User: How can a small helical binder cover a patch of aromatic and aliphatic side chains while also satisfying the polar groups among them? The target is UDP-glucose 4-epimerase, possibly just one domain of it.

Target sequence: MKRLSSTPKALEVVTMLEDKFGRLMFYQAGGCCEGTQPQCFEEGGFYLRTGDVCIGQIKDFKFWIDKDLFEYWKFSHFELDVVDGFGPGGFSLETPYGKTFKVNYTLFSPDELDQLEPISRFGED

Starting minibinder: PVDWDALSPAERRRHARRYRRLLKARYAELGGEMGRDLMAQVDEFPPDDVYQYYLRMILGRGN

A model of the two together, with the target as the first chain:
Amino acid sequence: MKRLSSTPKALEVVTMLEDKFGRLMFYQAGGCCEGTQPQCFEEGGFYLRTGDVCIGQIKDFKFWIDKDLFEYWKFSHFELDVVDGFGPGGFSLETPYGKTFKVNYTLFSPDELDQLEPISRFGED
Amino acid sequence: PVDWDALSPAERRRHARRYRRLLKARYAELGGEMGRDLMAQVDEFPPDDVYQYYLRMILGRGN
């Protein structure tokens, strides 16, 4: 059971960004008052902390989650999606192109939780 | 400690109401549309799934 997928429309935007910037990475932080939006950077363009969690890949690009927030997110499947329009700001690579990445969250069933692929952590084996 | 296997279906539904409330409180901490969406998903769980989530999320059993 994988923890991460993408819609075809999001994959199209990721492919366009790959063509423009080369290798990419994704990072999910927690938000306080609104749903948290993932950010897309060039690979190496965001400082990861030891223990930050990789939950999978979009194409060959790793998707990271803040280590402290993973205790809430480990129960949810992440579907990377994209909408038209400008997000709340920030340095996410899709923003200048009038796109905003988002995640559609679905809680795993208990049986699915038992079948999840292992995660990996930055700076650890 | 509750012996879930010994409960009748009616008793399971009663306990699940409390567990569902605790699970929803955890997702309410996230706030926003995301928190509300996850809370709504918890509402769709049958009692047995609510109990299994309670064990993992509230009591910390499992990963």

Advisor: It has to fit closely enough to exclude water and replace the hydrogen bonds that water made. All structures and outcomes here are computed predictions, not measurements. Each variant is compared with its parent, the best design so far.

User: Binder Y53 hydrogen-bonds to the target's backbone at F75 and F108, and rests against both residues plus L107, P110 and L113. Does Y53→D reduce predicted affinity?

Advisor: Yes, predicted affinity decreases, so the parent stays. The variant has no reliable docking position. Aspartate is probably too short to reach those backbone groups, and its charge is costly to bury.

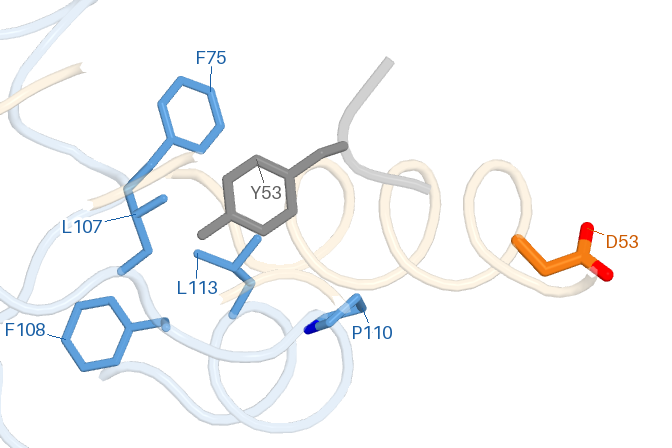
Y53→D overlaid on the parent's pose, with the old side chain gray, the new one orange, and target F75, L107, F108, P110 and L113 blue. These views use one predicted model apiece and draw its polar contacts as dashes; the discussion ignores those that don't recur across predictions.

User: Binder R26 grazes target Y72, binder R36 has no lasting contact, and binder Q52 lies against target P110. Is the variant with R26→K, R36→A and Q52→E a stronger binder than the parent?

Advisor: No, it is predicted to be weaker and is set aside. Its placement is uncertain, so contacts cannot explain the loss or single out a mutation.

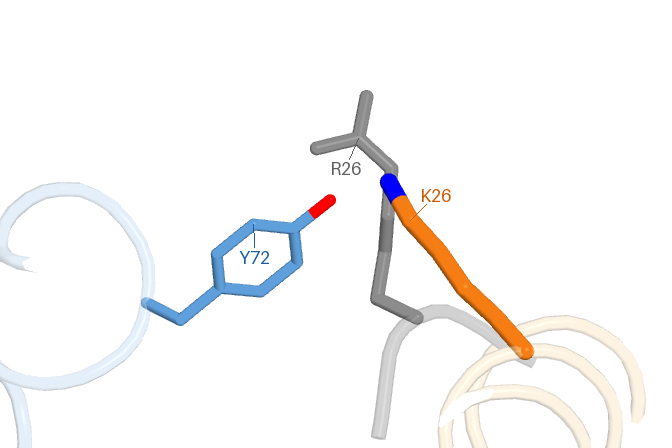
R26→K overlaid on the parent's pose, beside target Y72.

User: M34, in the binder's second helix, sits against target W73 and Y105. Does M34→V leave binding unchanged?

Advisor: No, predicted binding goes up sharply, and this becomes the parent. Valine touches the same two rings, so new partners do not explain the gain. A compact, branched side chain may fit there more easily and give up less freedom than flexible methionine.

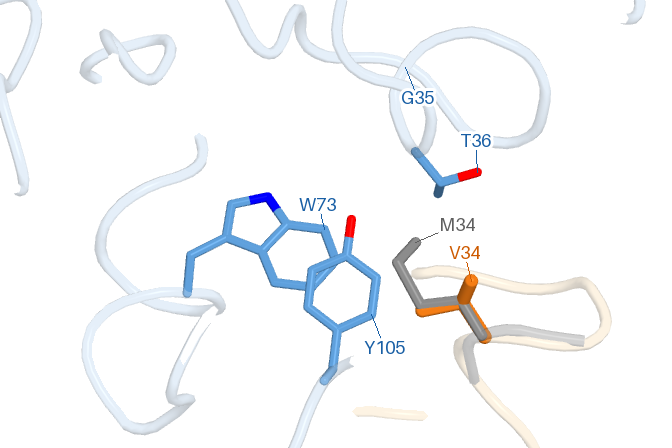
M34→V with target G35, T36, W73 and Y105.

User: Binder V34 meets those rings, while binder Q41 touches target T106 and L107 and hydrogen-bonds to the backbone of Y105 and L107. Binder R56 leans on target F75 and forms a salt bridge with D114. Do V34→S, Q41→T and R56→V reduce affinity?

Advisor: Yes, modelled affinity falls steeply, and none is kept. No dependable pose emerges. Serine offers less nonpolar surface, threonine has less reach and valine cannot form a salt bridge, so any of them could contribute.

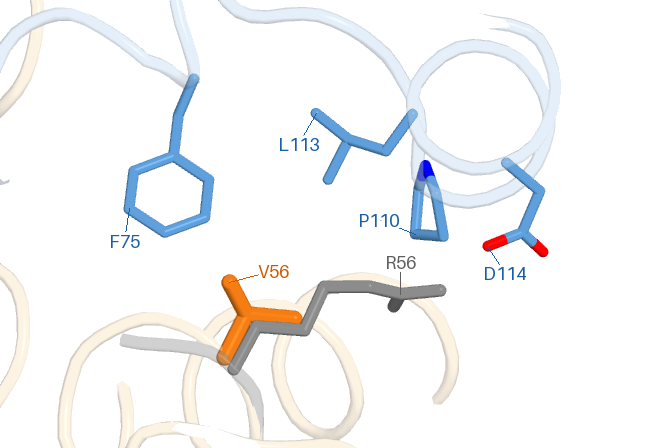
R56→V overlaid on the parent's pose, with target F75, P110, L113 and D114.

User: In the binder's loops, P1 has no regular partner and F45 touches target L107. Binder Q52 meets target P110. Is the variant with P1→D, F45→M and Q52→E stronger than the parent?

Advisor: Yes, it is predicted to be stronger, and all three carry forward. Binder D1 stays free, M45 only brushes target L107, and E52 still meets target P110, which binder Y53 no longer touches. These contacts offer no clear reason for the gain, and no single mutation can take the credit.

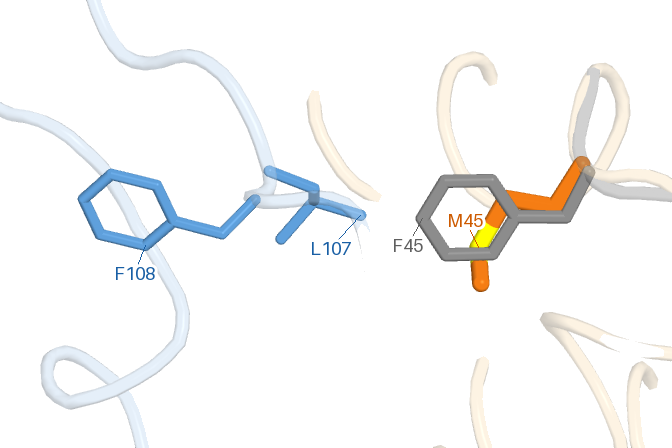
F45→M with target L107 and F108.

User: L38, in the binder's second helix, rests on target L107. Does L38→F leave binding unchanged?

Advisor: No, computed binding goes down, so leucine stays. The ring reaches target W73, S76 and Y105 as well as L107, and binder M45 settles onto L107 too. Touching more need not mean fitting better: the rigid ring may crowd this spot.

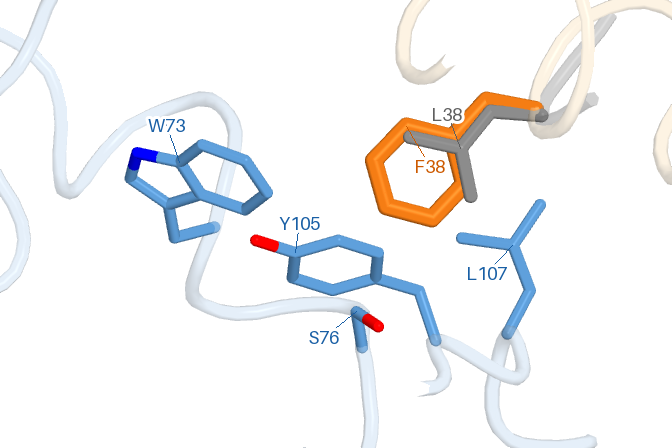
L38→F with target W73, S76, Y105 and L107.

User: R26, in the binder's first helix, only skims target Y72. Does R26→K alone reduce affinity?

Advisor: No, predicted affinity seems steady, and the parent is retained. Lysine lies more fully against target Y72, but either long, positive side chain appears to serve. This hints that it was not the main problem in the earlier triple variant.

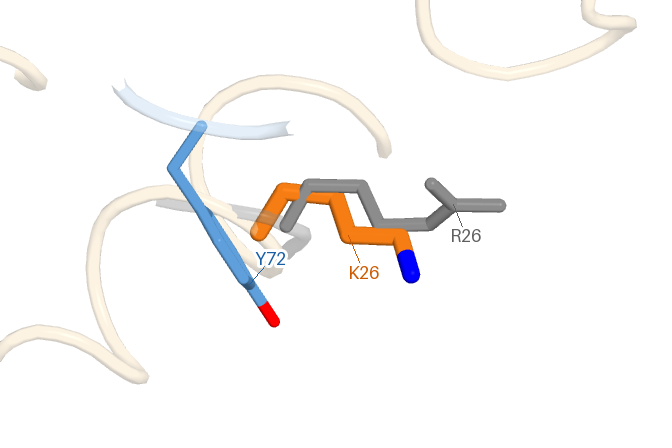
R26→K beside target Y72.

User: Binder L30 touches target Y72 and W73 and shares a backbone hydrogen bond with target C32. Binder Q41 and Y53 both bond to the target's backbone and touch its L107. Is the variant with L30→I, Q41→S and Y53→N stronger than the parent?

Advisor: No, it is predicted to be far weaker and is dropped. It cannot be placed with confidence. Serine and asparagine can form hydrogen bonds but probably fall short of the old partners, though the three effects cannot be separated.

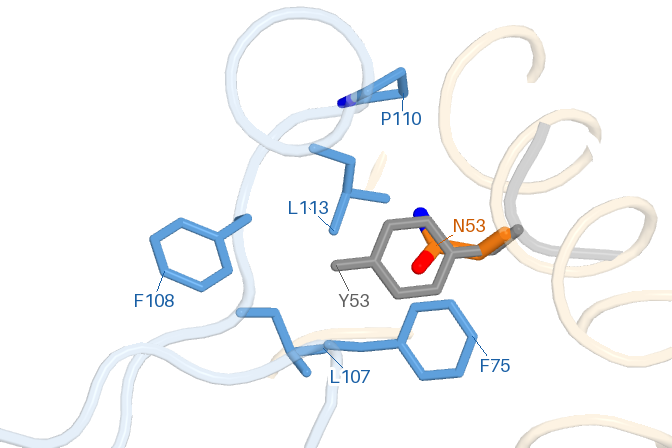
Y53→N overlaid on the parent's pose, with target F75, L107, F108 and L113.

User: Binder Y53, in the third helix, sits among target F75, L107, F108 and L113. Does Y53→W leave binding unchanged?

Advisor: No, predicted binding drops greatly, so tyrosine stays. There is no trustworthy pose to inspect, but an aromatic ring alone seems insufficient. Tryptophan is bulkier and lacks the hydroxyl that likely links tyrosine to the target's backbone.

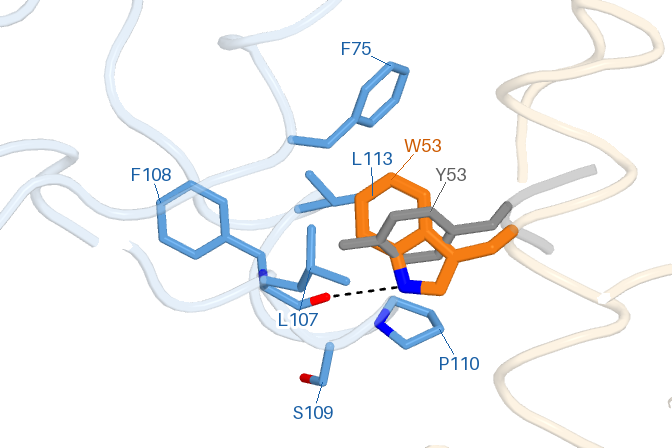
Y53→W with target F75, L107, F108, P110 and L113.

User: Binder L30 and V34 together cover target Y72, W73 and Y105, while binder R56 meets target F75, L113 and D114. Do L30→Q, V34→E and R56→K reduce affinity?

Advisor: Yes, expected affinity decreases greatly, and the parent stands. The bound arrangement is unresolved. Polar groups may be poorly tolerated against the aromatic patch, and lysine may not reproduce arginine's geometry, but this variant isolates neither effect.

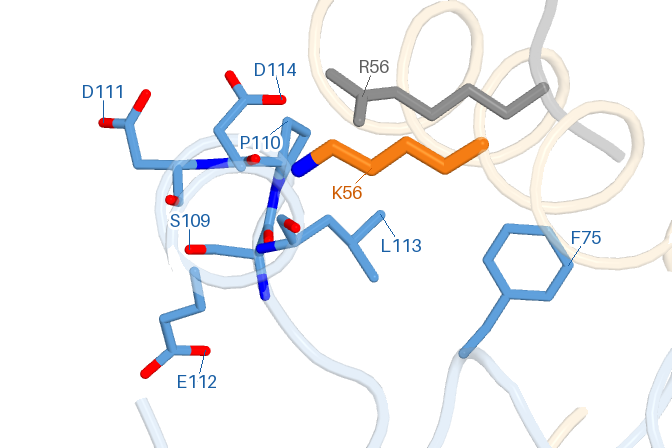
R56→K overlaid on the parent's pose, with target F75, P110, L113 and D114.

User: R56, in the binder's third helix, lies along target F75 and L113 and pairs with D114. Is the R56→H variant stronger than the parent?

Advisor: No, it is modelled as much weaker, so arginine stays. Histidine still touches target F75 and L113 but loses the salt bridge. Binder D37 and L38 gain contact with target Y105, D37 also by a hydrogen bond, without making up the loss. Histidine, shorter and mostly neutral, probably cannot replace the charge pair.

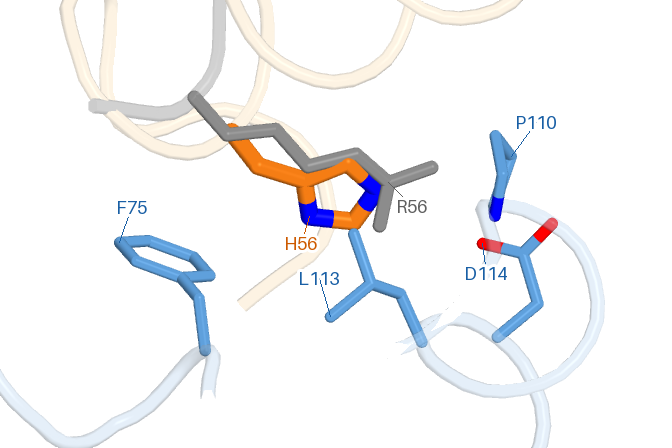
R56→H with target F75, P110, L113 and D114.

User: Binder E29 touches and hydrogen-bonds to target Y72, binder V42 grazes target L107, and binder R56 pairs with target D114. Do E29→D, V42→I and R56→E leave binding unchanged?

Advisor: No, predicted binding goes far down, and all three are discarded. Binder D29 merely brushes target C32, and E56 keeps only target F75. Target L107 gains packing from binder I42 and M45 but loses it from Y27 and Q41, while binder Y53 regains target P110. Charge reversal near target D114 and the lost bond to Y72 are both plausible causes.

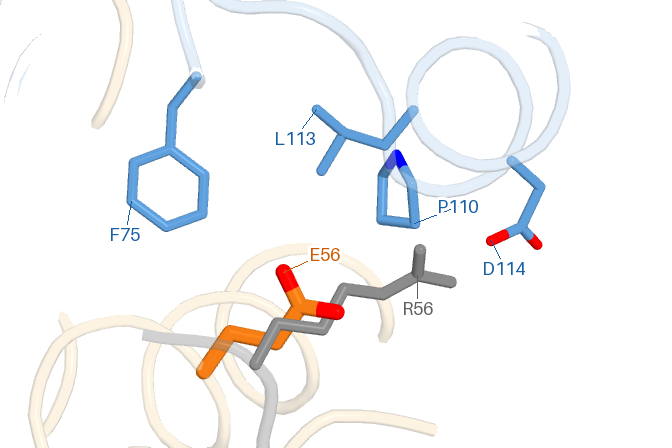
R56→E with target F75, P110, L113 and D114.

User: L30, in the binder's first helix, contacts target Y72 and W73 and the backbone of target C32. Does L30→V reduce affinity?

Advisor: No, computed affinity seems steady, and the parent keeps leucine. Valine touches both rings but lacks the backbone hydrogen bond, suggesting that the bond is dispensable and a smaller aliphatic group is enough.

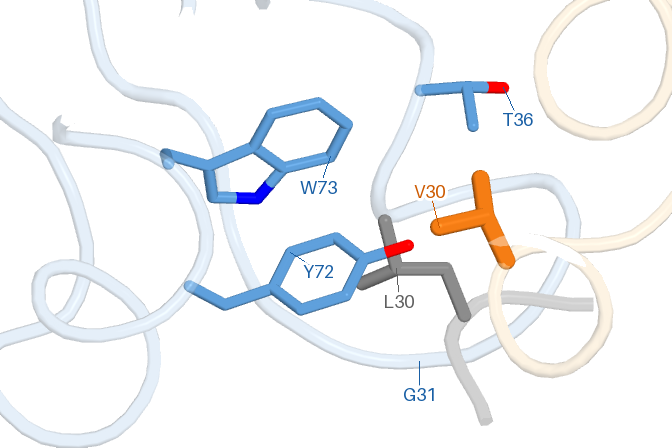
L30→V with target G31, T36, Y72 and W73.

User: Binder Y27, in the same helix, leans on target L107. Is the Y27→D variant stronger than the parent?

Advisor: No, it is predicted to be far weaker and is not kept. No reliable complex emerges. Replacing a broad ring with a small charged group probably uncovers target L107 and may also destabilize the binder's helix.

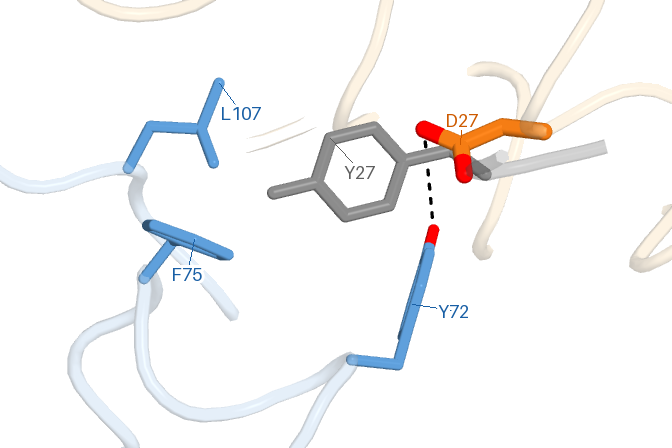
Y27→D with target Y72, F75 and L107.

User: Binder V34 touches target W73 and Y105, binder L38 touches target L107, and binder E44 has no consistent partner. Do V34→M, L38→Y and E44→A leave binding unchanged?

Advisor: No, modelled binding falls a long way, so the parent remains. Methionine meets the same rings, and tyrosine touches target S76, Y105 and L107, hydrogen-bonding to S76. Binder R56 loses target F75. Extra bulk at binder positions 34 and 38 is a likely cause, consistent with the single mutations there.

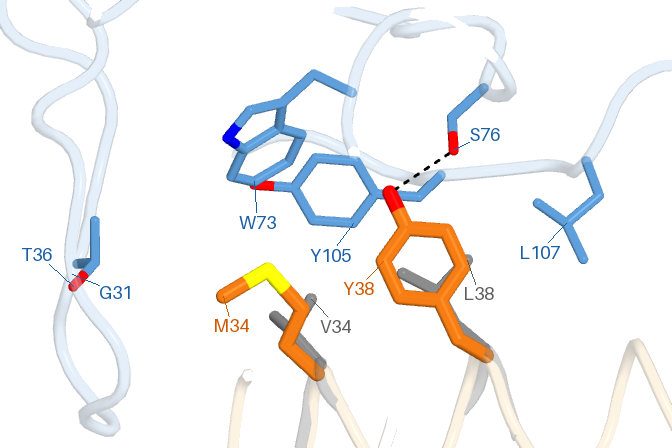
L38→Y and V34→M with target T36, W73, S76, Y105 and L107.

User: L23, in the binder's first helix, makes no sustained contact with the target. Does L23→V reduce affinity?

Advisor: No, predicted affinity increases, making this the parent. Valine also stays off the target, but binder D37 and L38 now touch target Y105, with D37 hydrogen-bonding to it. Binder Y53 loses its packing against target F108. The effect appears indirect, perhaps a shift in how the helices sit together.

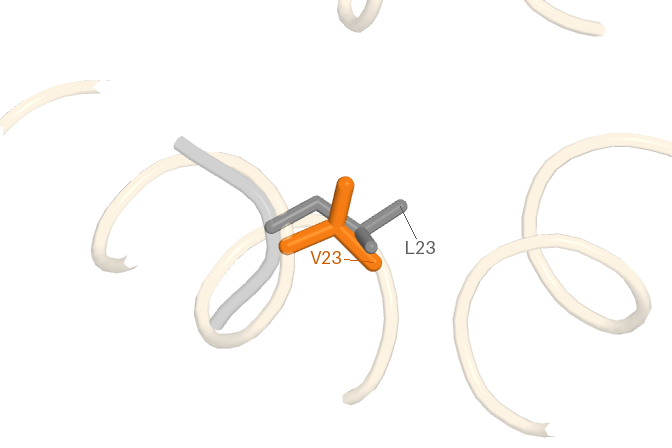
L23→V, with no target residue near enough to be drawn.

User: Binder L38 now touches target W73, Y105 and L107. Is the L38→F variant stronger than this parent?

Advisor: No, it is predicted to be weaker, and leucine stays. The ring adds target S76, while binder Q41 gains target T106 and binder Y53 regains target F108. However, binder D37 loses both its packing and its hydrogen bond with target Y105. Crowding is again plausible.

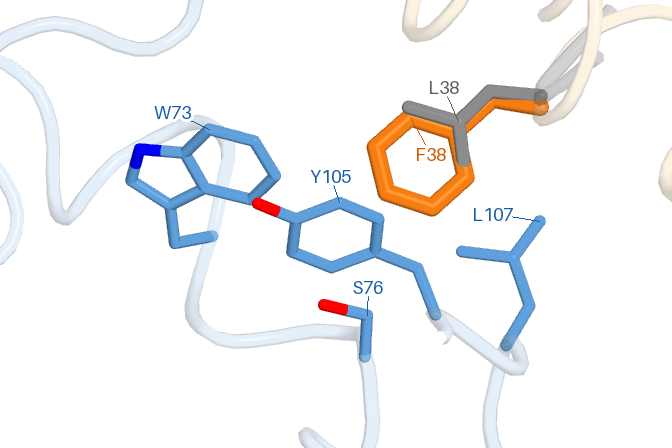
L38→F among target W73, S76, Y105 and L107.

User: Which design is best overall, and what does this target want from a binder?

Advisor: The best carries P1→D, L23→V, M34→V, F45→M and Q52→E, and is predicted to bind far better than the start.

Final sequence: DVDWDALSPAERRRHARRYRRLVKARYAELGGEVGRDLMAQVDEMPPDDVYEYYLRMILGRGN

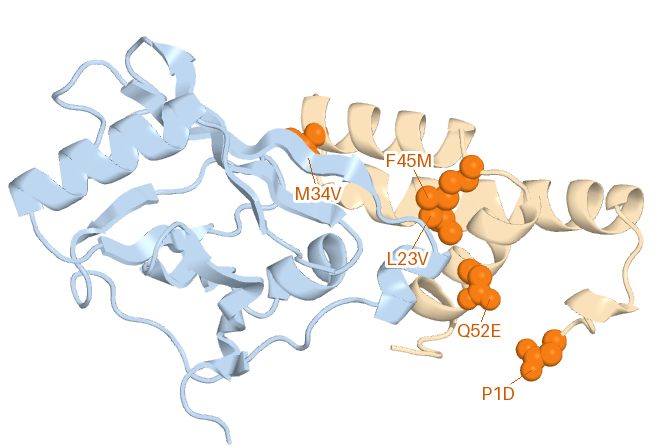
The whole final complex, with the target pale blue, the binder pale orange and side chains that differ from the start as orange spheres.

The predictions favor modest aliphatic side chains against the target's Y72, W73 and Y105: leucine or valine at binder position 30, valine at 34 and leucine at 38. They favor tyrosine at 27 to cover target L107, tyrosine at 53 to combine ring packing with bonds to the target's backbone, and arginine at 56 to lie along target F75 and reach D114. Binder E29, D37 and Q41 add hydrogen bonds, though none is tested alone. Away from the interface, valine is preferred to leucine at binder position 23.

The predictions disfavor aromatic bulk at binder position 38, aspartate at 27 or 53, tryptophan at 53 and loss of the salt bridge at 56. Polar residues at 30 and 34 and shorter ones at 41 also look risky, although that evidence comes only from combined mutations. At this site, they reward a side chain that fits over one that simply touches more.